Redesigning a minibinder against ribosomal protein S9

The target was ribosomal protein S9 from Euphyllophyta, possibly a single domain of it: MAEKAVESVQCFGRKKTAVAVTHCKRGRGLIKINGCPIELVEPEILRFKAVEPILLLGRHRFAGVDMRIRVKGGGHTSQIYAIRQSIAKALVAFYQKYVDEQSKKDIKDVLAK

The starting design was an 81-residue minibinder: DEEDLYTLEDVEYWGGIGNALLRAKSIEEANEMIKEVMKEAGDEDGEIYFNDEEQFEEFSKEFRKFHREMMRTYREQLKNQ

Structure prediction before any mutation:
Amino acid sequence: MAEKAVESVQCFGRKKTAVAVTHCKRGRGLIKINGCPIELVEPEILRFKAVEPILLLGRHRFAGVDMRIRVKGGGHTSQIYAIRQSIAKALVAFYQKYVDEQSKKDIKDVLAK
Amino acid sequence: DEEDLYTLEDVEYWGGIGNALLRAKSIEEANEMIKEVMKEAGDEDGEIYFNDEEQFEEFSKEFRKFHREMMRTYREQLKNQ
């Protein structure tokens, strides 16, 4: 019991030379990019672009998970695309493994639009 | 910046993770190797960690394809510098 690993998944996204790996685990809605809480990411326009999946899906889909993202390589725009891709993939994988298939399908359908 | 070139730091970081995924004999060993890669890079907040064989295998398959592409691109970059 005490030694059980927290429910988690890893996925990565990439755009050109930018790569982002997202570790998504059961949590309380925390999102960090390279150790920085997403609310503090600068500049503001990059912050809004990075959270687009959250805006599309609604915050309730993320309230039960923590996401820690490591991004390296590429320029700011490429990194944003890599981050968005990795978040989307990780959330889908988490719901499929630890929640239910219908919720996963709903999330995939929203992200496909 | 608009630079779309791999740096040596990028290659060492992602390549180190790719190596761990390829060479580890267990998920536990892979996790330990990856933790050392992140620690050496100063990435103490990183949590690349696997607790399921199916997830590990799927991630590894896709990451190895990326790793090969990265090395190919990096070698081409060096020829042009």

The site centered on target strands carrying F12, V19, V21 and H23, bordered by the basic residues R14, R68, R70 and K72. The target loops around T17 and G74 lay on one side and the helical K97 on another. The binder met this surface with its N-terminal loop, helix 1, a middle loop and helix 3.

Nothing was measured: all structures and outcomes here came from computational prediction. Each candidate was built on and compared with the reference, meaning the best design so far, initially the starting sequence.

1. Following Y6→F, the complex was predicted to be about equally stable. Either ring at this position in the binder's N-terminal loop packed against target T17, and binder N51 gained a hydrogen bond to target S8. The tyrosine hydroxyl appeared dispensable, but removing it offered no advantage, so Y6 stayed.

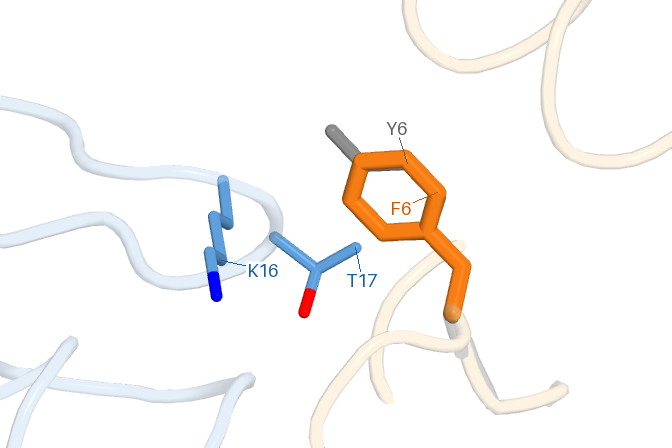
Y6→F beside target K16 and T17, with the old side chain gray, the new one orange and target residues blue. Only one of the repeated predictions is pictured each time, with dashes for its possible hydrogen bonds; the discussion ignores those that don't recur across predictions.

2. The interface with L5→V was predicted to be roughly as good as the reference's. Leucine in this loop only grazed target T17, and valine grazed T17 and G74. Binder D4 lost its salt bridge to target K16 and binder Y49 its packing on target H23, without evident cost. Such a peripheral side chain probably contributed little, and the reference stood.

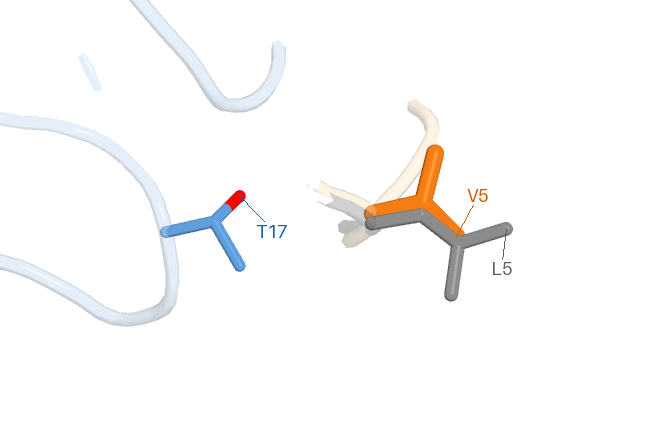
L5→V beside target T17.

3. With Y49→H, predicted binding improved. This middle-loop residue kept its backbone hydrogen bond to target Q10 but no longer packed on target H23, which instead formed a hydrogen bond with binder E47. The smaller ring may have left room for that polar pairing. This candidate became the reference.

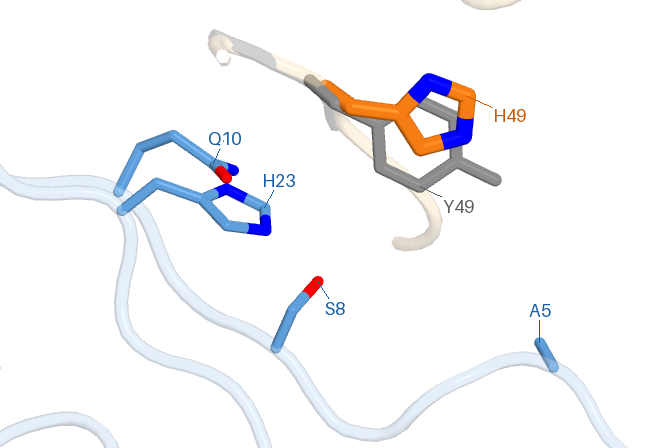
Y49→H with target A5, S8, Q10 and H23.

4. In silico, E3→D/D10→Q/G46→M raised the expected affinity. In the N-terminal loop, E3 had hydrogen-bonded to target T17 and packed on G75; the shorter D3 bonded to target T17, S78 and the G75 backbone while packing on K16 and G74. In helix 1, D10 had scarcely reached the target, whereas binder Q10 bonded to the backbones of target T17 and K72. In the middle loop, methionine replaced a nearly contactless glycine and lay across target V21, T22, R68, I69 and R70, a surface whose aliphatic parts suit a flexible nonpolar chain.

Binder D45 gained a salt bridge to target K32, while binder E47 lost its hydrogen bond to target H23 and its salt bridge to R68. No single mutation could be credited, and all three entered the reference.

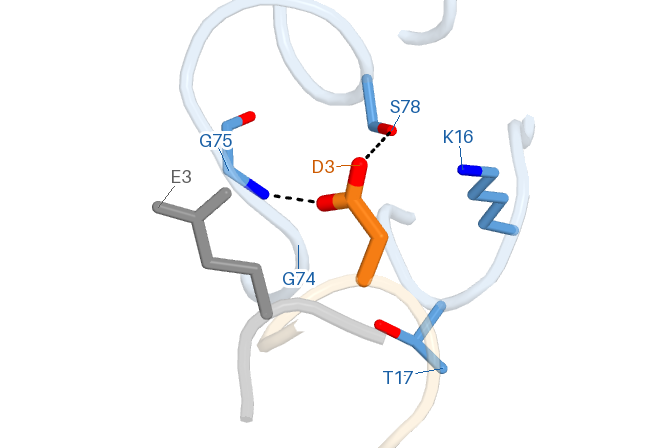
E3→D with target K16, T17, G74, G75 and S78.

5. When W14→Y/E47→P was modeled, the complex was destabilized. Binder W14, in helix 1, had packed on target V19, V21 and K72; tyrosine bonded to the V19 backbone but lost V21. Proline, which has no backbone NH, gave up E47's backbone bond and packing with target H23 and rested on target R70 instead. The salt bridge from binder D45 to target K32 also vanished. Either mutation could have been responsible, and neither was kept.

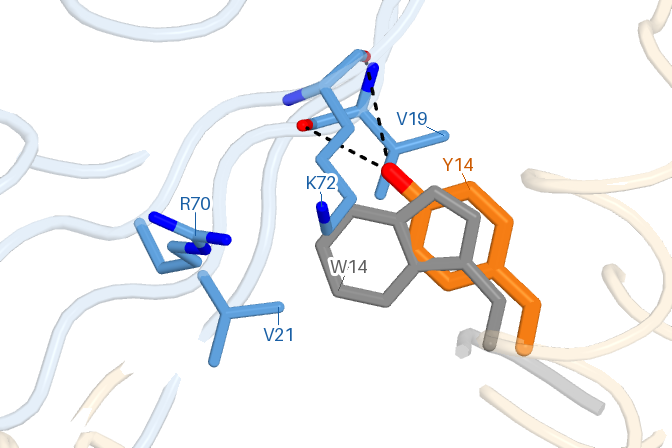
W14→Y with target V19, V21, R70 and K72.

6. Following D43→E, the modeled complex was about as stable as before. Both acids in this middle-loop position packed on target R70 and formed a salt bridge with it, although binder M46 lost contact with target T22. The flexible arginine apparently accommodated either length, and D43 remained.

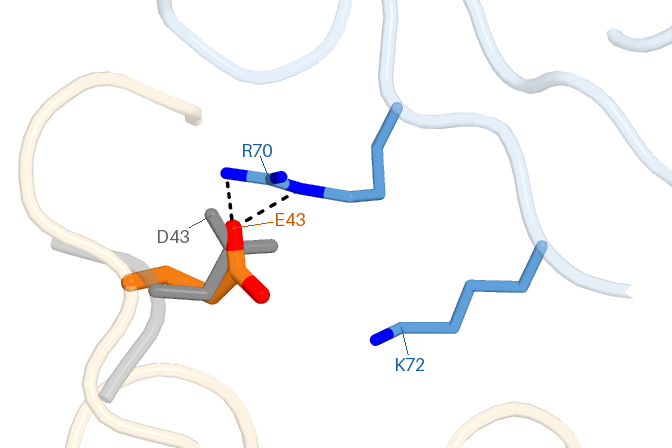
D43→E with target R70 and K72.

7. The interface predicted for L5→I/N51→S/F63→L was worse than the reference's. I5 preserved the backbone bond to target T17, and L63 in helix 3 still packed on target F12. The clearest change was in the middle loop, where N51 had hydrogen-bonded to the target V6 backbone and K97, while serine merely brushed target Y98. Serine may have been too short, though losing the aromatic ring at 63 could also have mattered. The candidate was dropped.

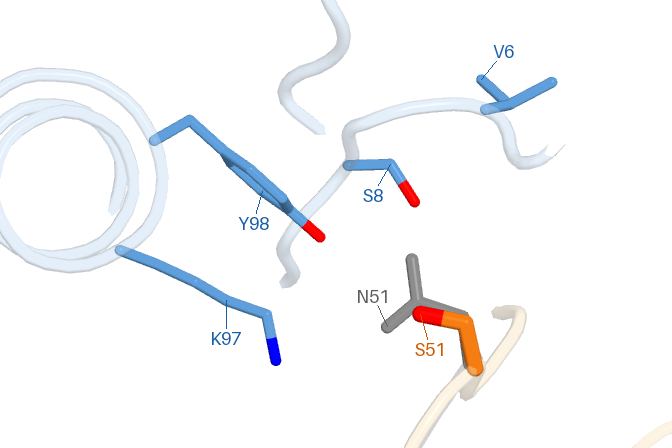
N51→S with target V6, S8, K97 and Y98.

8. With Q10→H/D43→E/E69→D, predicted binding deteriorated. Histidine packed on target G73 but lost the glutamine's bonds to the target T17 and K72 backbones. Binder E43 paired with target R70 and K72, and D69 in helix 3 kept the salt bridge to target R14. Binder D45 switched from target K32 to R70. Since D43→E alone had been neutral, the loss of the bridging amide was a plausible cause, although it was not isolated. The reference was unchanged.

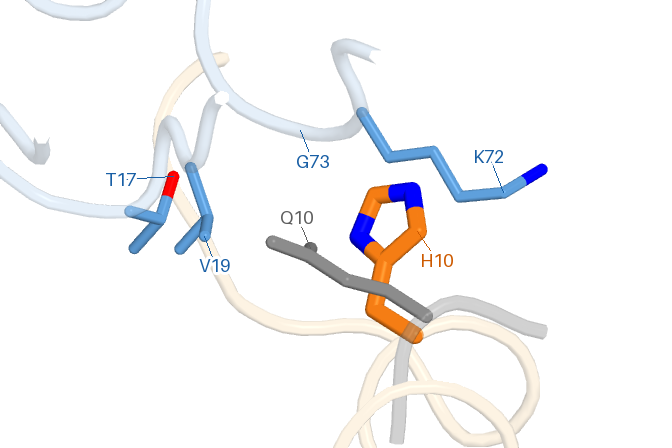
Q10→H with target T17, V19, K72 and G73.

9. In silico, W14→Q/F59→I sharply lowered the expected affinity. Glutamine bonded to the target V19 backbone but lost the tryptophan's packing on V21 and K72. In helix 3, F59 had covered target Q10, C11 and F12, whereas isoleucine reached only Q10. Removing both rings probably left much of the strand surface uncovered, and a new salt bridge from binder E47 to target K25 did not compensate. Both mutations were discarded.

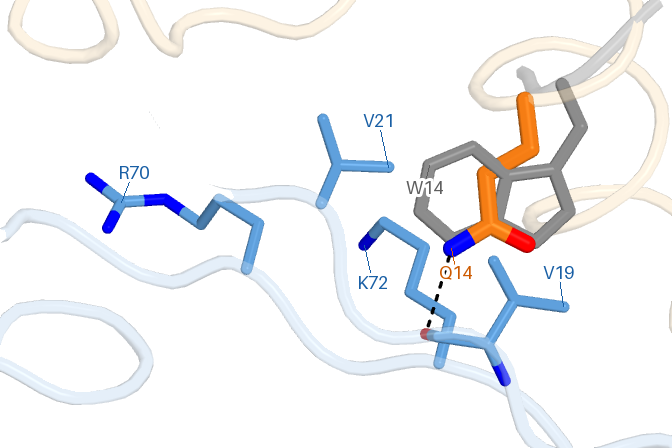
W14→Q with target V19, V21, R70 and K72.

10. When D52→F was modeled, the complex was essentially unaffected. This loop residue traded a salt bridge with target K97 for packing against the same lysine. Lysine offers both a charged tip and a nonpolar stem, which may explain why such different partners served about equally. D52 was retained.

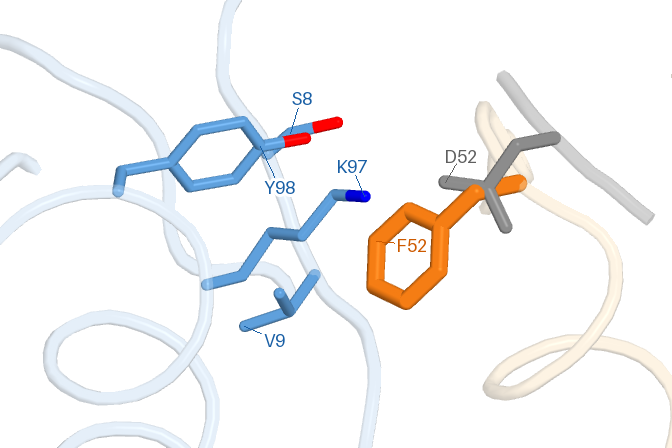
D52→F with target S8, V9, K97 and Y98.

11. Following D43→S, the complex was predicted to be less stable. Serine hydrogen-bonded to target R70 but provided neither the salt bridge nor the packing, and a new contact between binder M46 and target H23 did not make up the difference. Together with the tolerated glutamate, this suggested that charge mattered more than exact length here. The aspartate stayed.

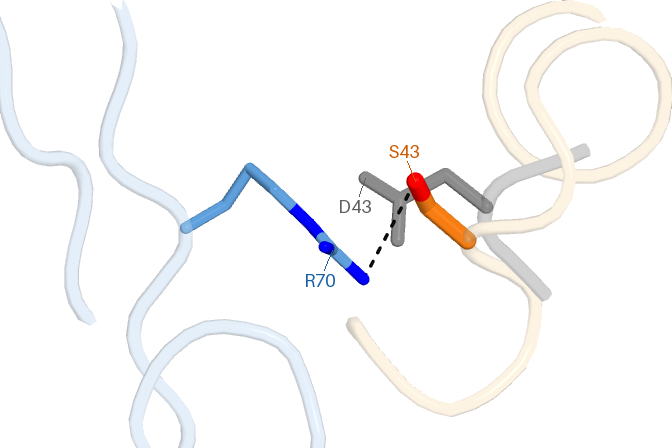
D43→S beside target R70.

12. The predicted interface for F66→L was about equal to that of the reference. Leucine in helix 3 packed on target F12, R14 and V19, just as phenylalanine had. Nonpolar bulk seemed sufficient in this setting, but with no gain the reference kept F66.

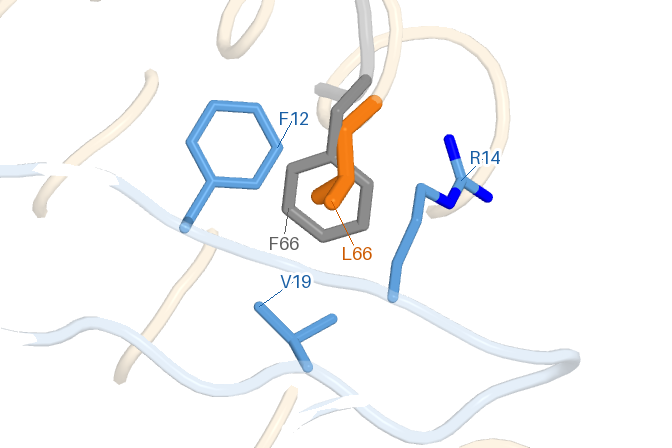
F66→L with target F12, R14 and V19.

13. With D3→I/H49→G/F63→H, binding was predicted to weaken. Isoleucine packed only on target G74, losing D3's hydrogen bonds to target T17, G75 and S78, although binder D4 picked up contacts with K16 and T17. G49 kept the backbone bond to target Q10, and H63 still packed on target F12. The dismantled polar network was the most visible loss, but added flexibility at 49 or polarity at 63 might have contributed. None was carried forward.

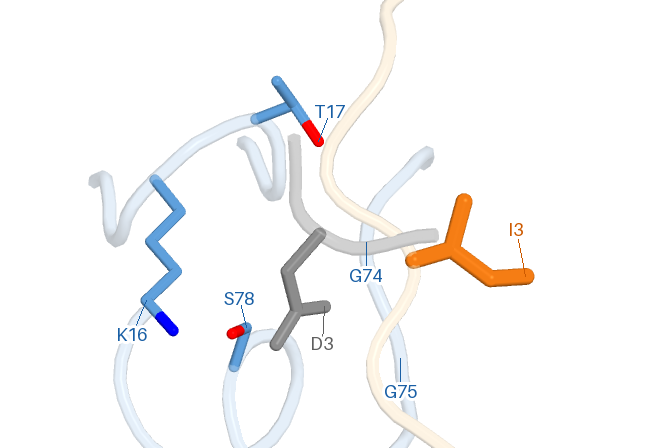
D3→I with target K16, T17, G74, G75 and S78.

14. In silico, D1→S/W14→F increased the expected affinity. Neither residue at the binder's N terminus made a steady target contact. Phenylalanine packed on target V19, V21 and K72, as tryptophan had, and binder M46 extended onto target H23. A compact, wholly nonpolar ring may have fitted the valines better, but the contacts did little to explain the gain, and D1→S could not be ruled out. Both mutations joined the reference.

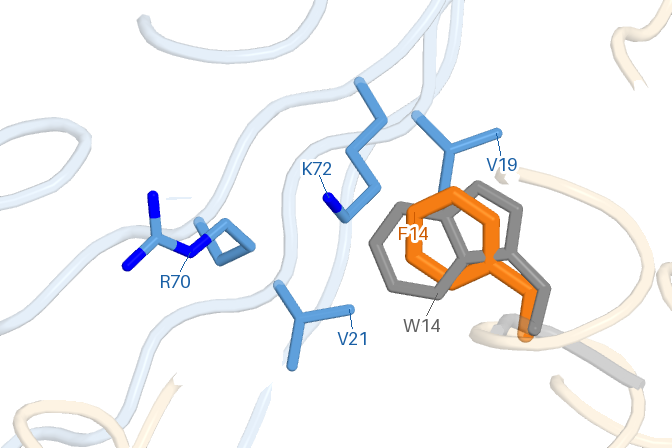
W14→F with target V19, V21, R70 and K72.

15. When F14→H/M46→G/H49→D was modeled, the complex was severely destabilized. The binder could no longer be placed with confidence, so no new contacts could be assigned. The mutations made the ring over target V19 and V21 polar, removed the methionine spanning target V21 to H23 and R68 to R70, and added a charge at the residue bonded to target Q10. Weakening two packing residues together was a plausible explanation. The reference stood.

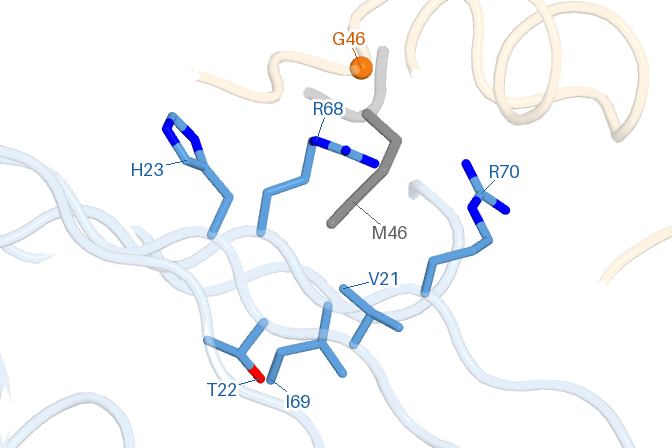
M46→G with target V21, T22, H23, R68, I69 and R70.

16. Following Q55→E/F66→L, the predicted complex was far less stable. Q55 in helix 3 had only lightly touched the target; glutamate gained a hydrogen bond to target Q10 and a salt bridge to K97, while binder N51 lost its bond to the target V6 backbone. L66 kept the phenylalanine's partners. Because F66→L had been neutral on an earlier reference, suspicion fell on Q55→E or the combination, though the contacts did not explain so large a drop. Neither was kept.

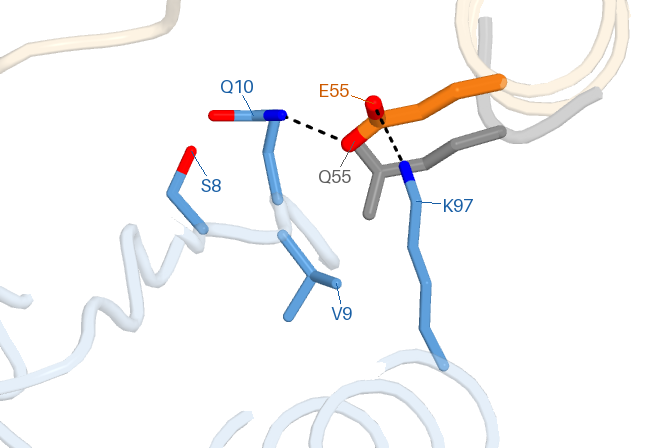
Q55→E with target S8, V9, Q10 and K97.

17. The interface predicted for D3→F/F14→V was much worse than the reference's. F3 packed on target G74 and G75 and kept a backbone bond to T17, but lost the rest of the aspartate's hydrogen bonding. V14 hardly reached target V19 and left V21 and K72 altogether. Binder L5 and Q10 also lost bonds to target T17 and K72, respectively. Both mutations probably loosened this end of the interface, and the candidate was set aside.

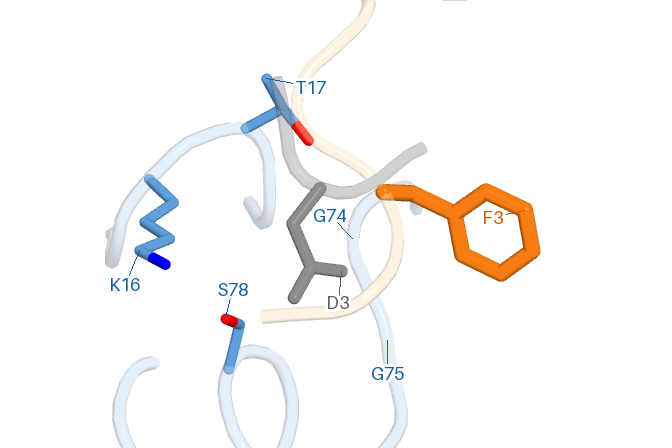
D3→F with target K16, T17, G74, G75 and S78.

18. With Y6→S, predicted binding deteriorated greatly. Serine barely reached target T17, on which tyrosine had packed. The effects spread: binder Q10 lost its bond to the target K72 backbone, binder D43 its packing on target R70, and binder M46 its contact with target H23. Since phenylalanine had been tolerated earlier, the ring seemed to matter more than the hydroxyl, perhaps by bracing the loop. Y6 was retained.

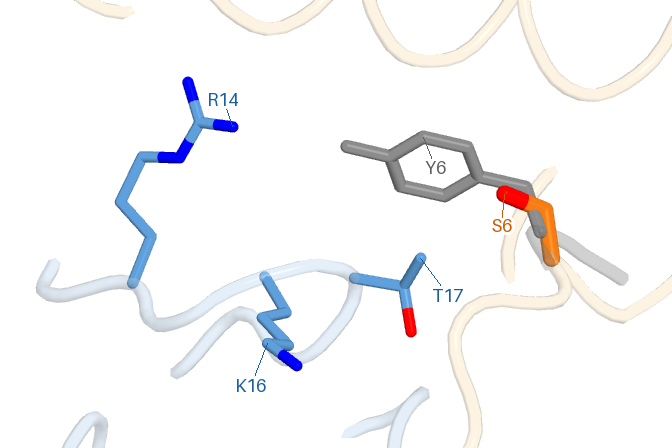
Y6→S with target R14, K16 and T17.

The best design overall was candidate 14, which carried D1→S/E3→D/D10→Q/W14→F/G46→M/Y49→H. Its interface was modeled with confidence, and it was predicted to bind far better than the starting design: SEDDLYTLEQVEYFGGIGNALLRAKSIEEANEMIKEVMKEAGDEDMEIHFNDEEQFEEFSKEFRKFHREMMRTYREQLKNQ

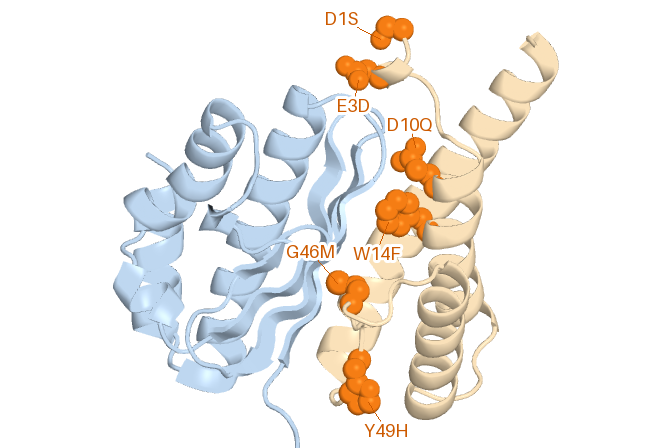
The final complex, with the target pale blue, the binder pale orange and side chains that differ from the start as orange spheres.

The predictions favored broad nonpolar coverage of the target's strands: phenylalanine at binder position 14 over target V19, V21 and K72, methionine at 46 between target V21 and R70, and F59, F63 and F66 around target F12, with leucine tolerated alone at 66. At the target's T17 loop, they favored an aromatic ring at binder position 6, with D3 and Q10 supplying hydrogen bonds to the target backbone. Elsewhere they favored an acid at 43 facing target R70 and histidine over tyrosine at 49, with binder N51 keeping its bond to target V6.

The predictions disfavored serine at 6 or 43, and also combinations that put a small or polar residue at 14, a hydrophobic one at 3 or glutamate at 55. Only positions 6, 43 and 49 had preferences established by single mutations; the others were inferred from grouped changes. Despite the many basic residues at this site, an added salt bridge was no guarantee of better predicted binding.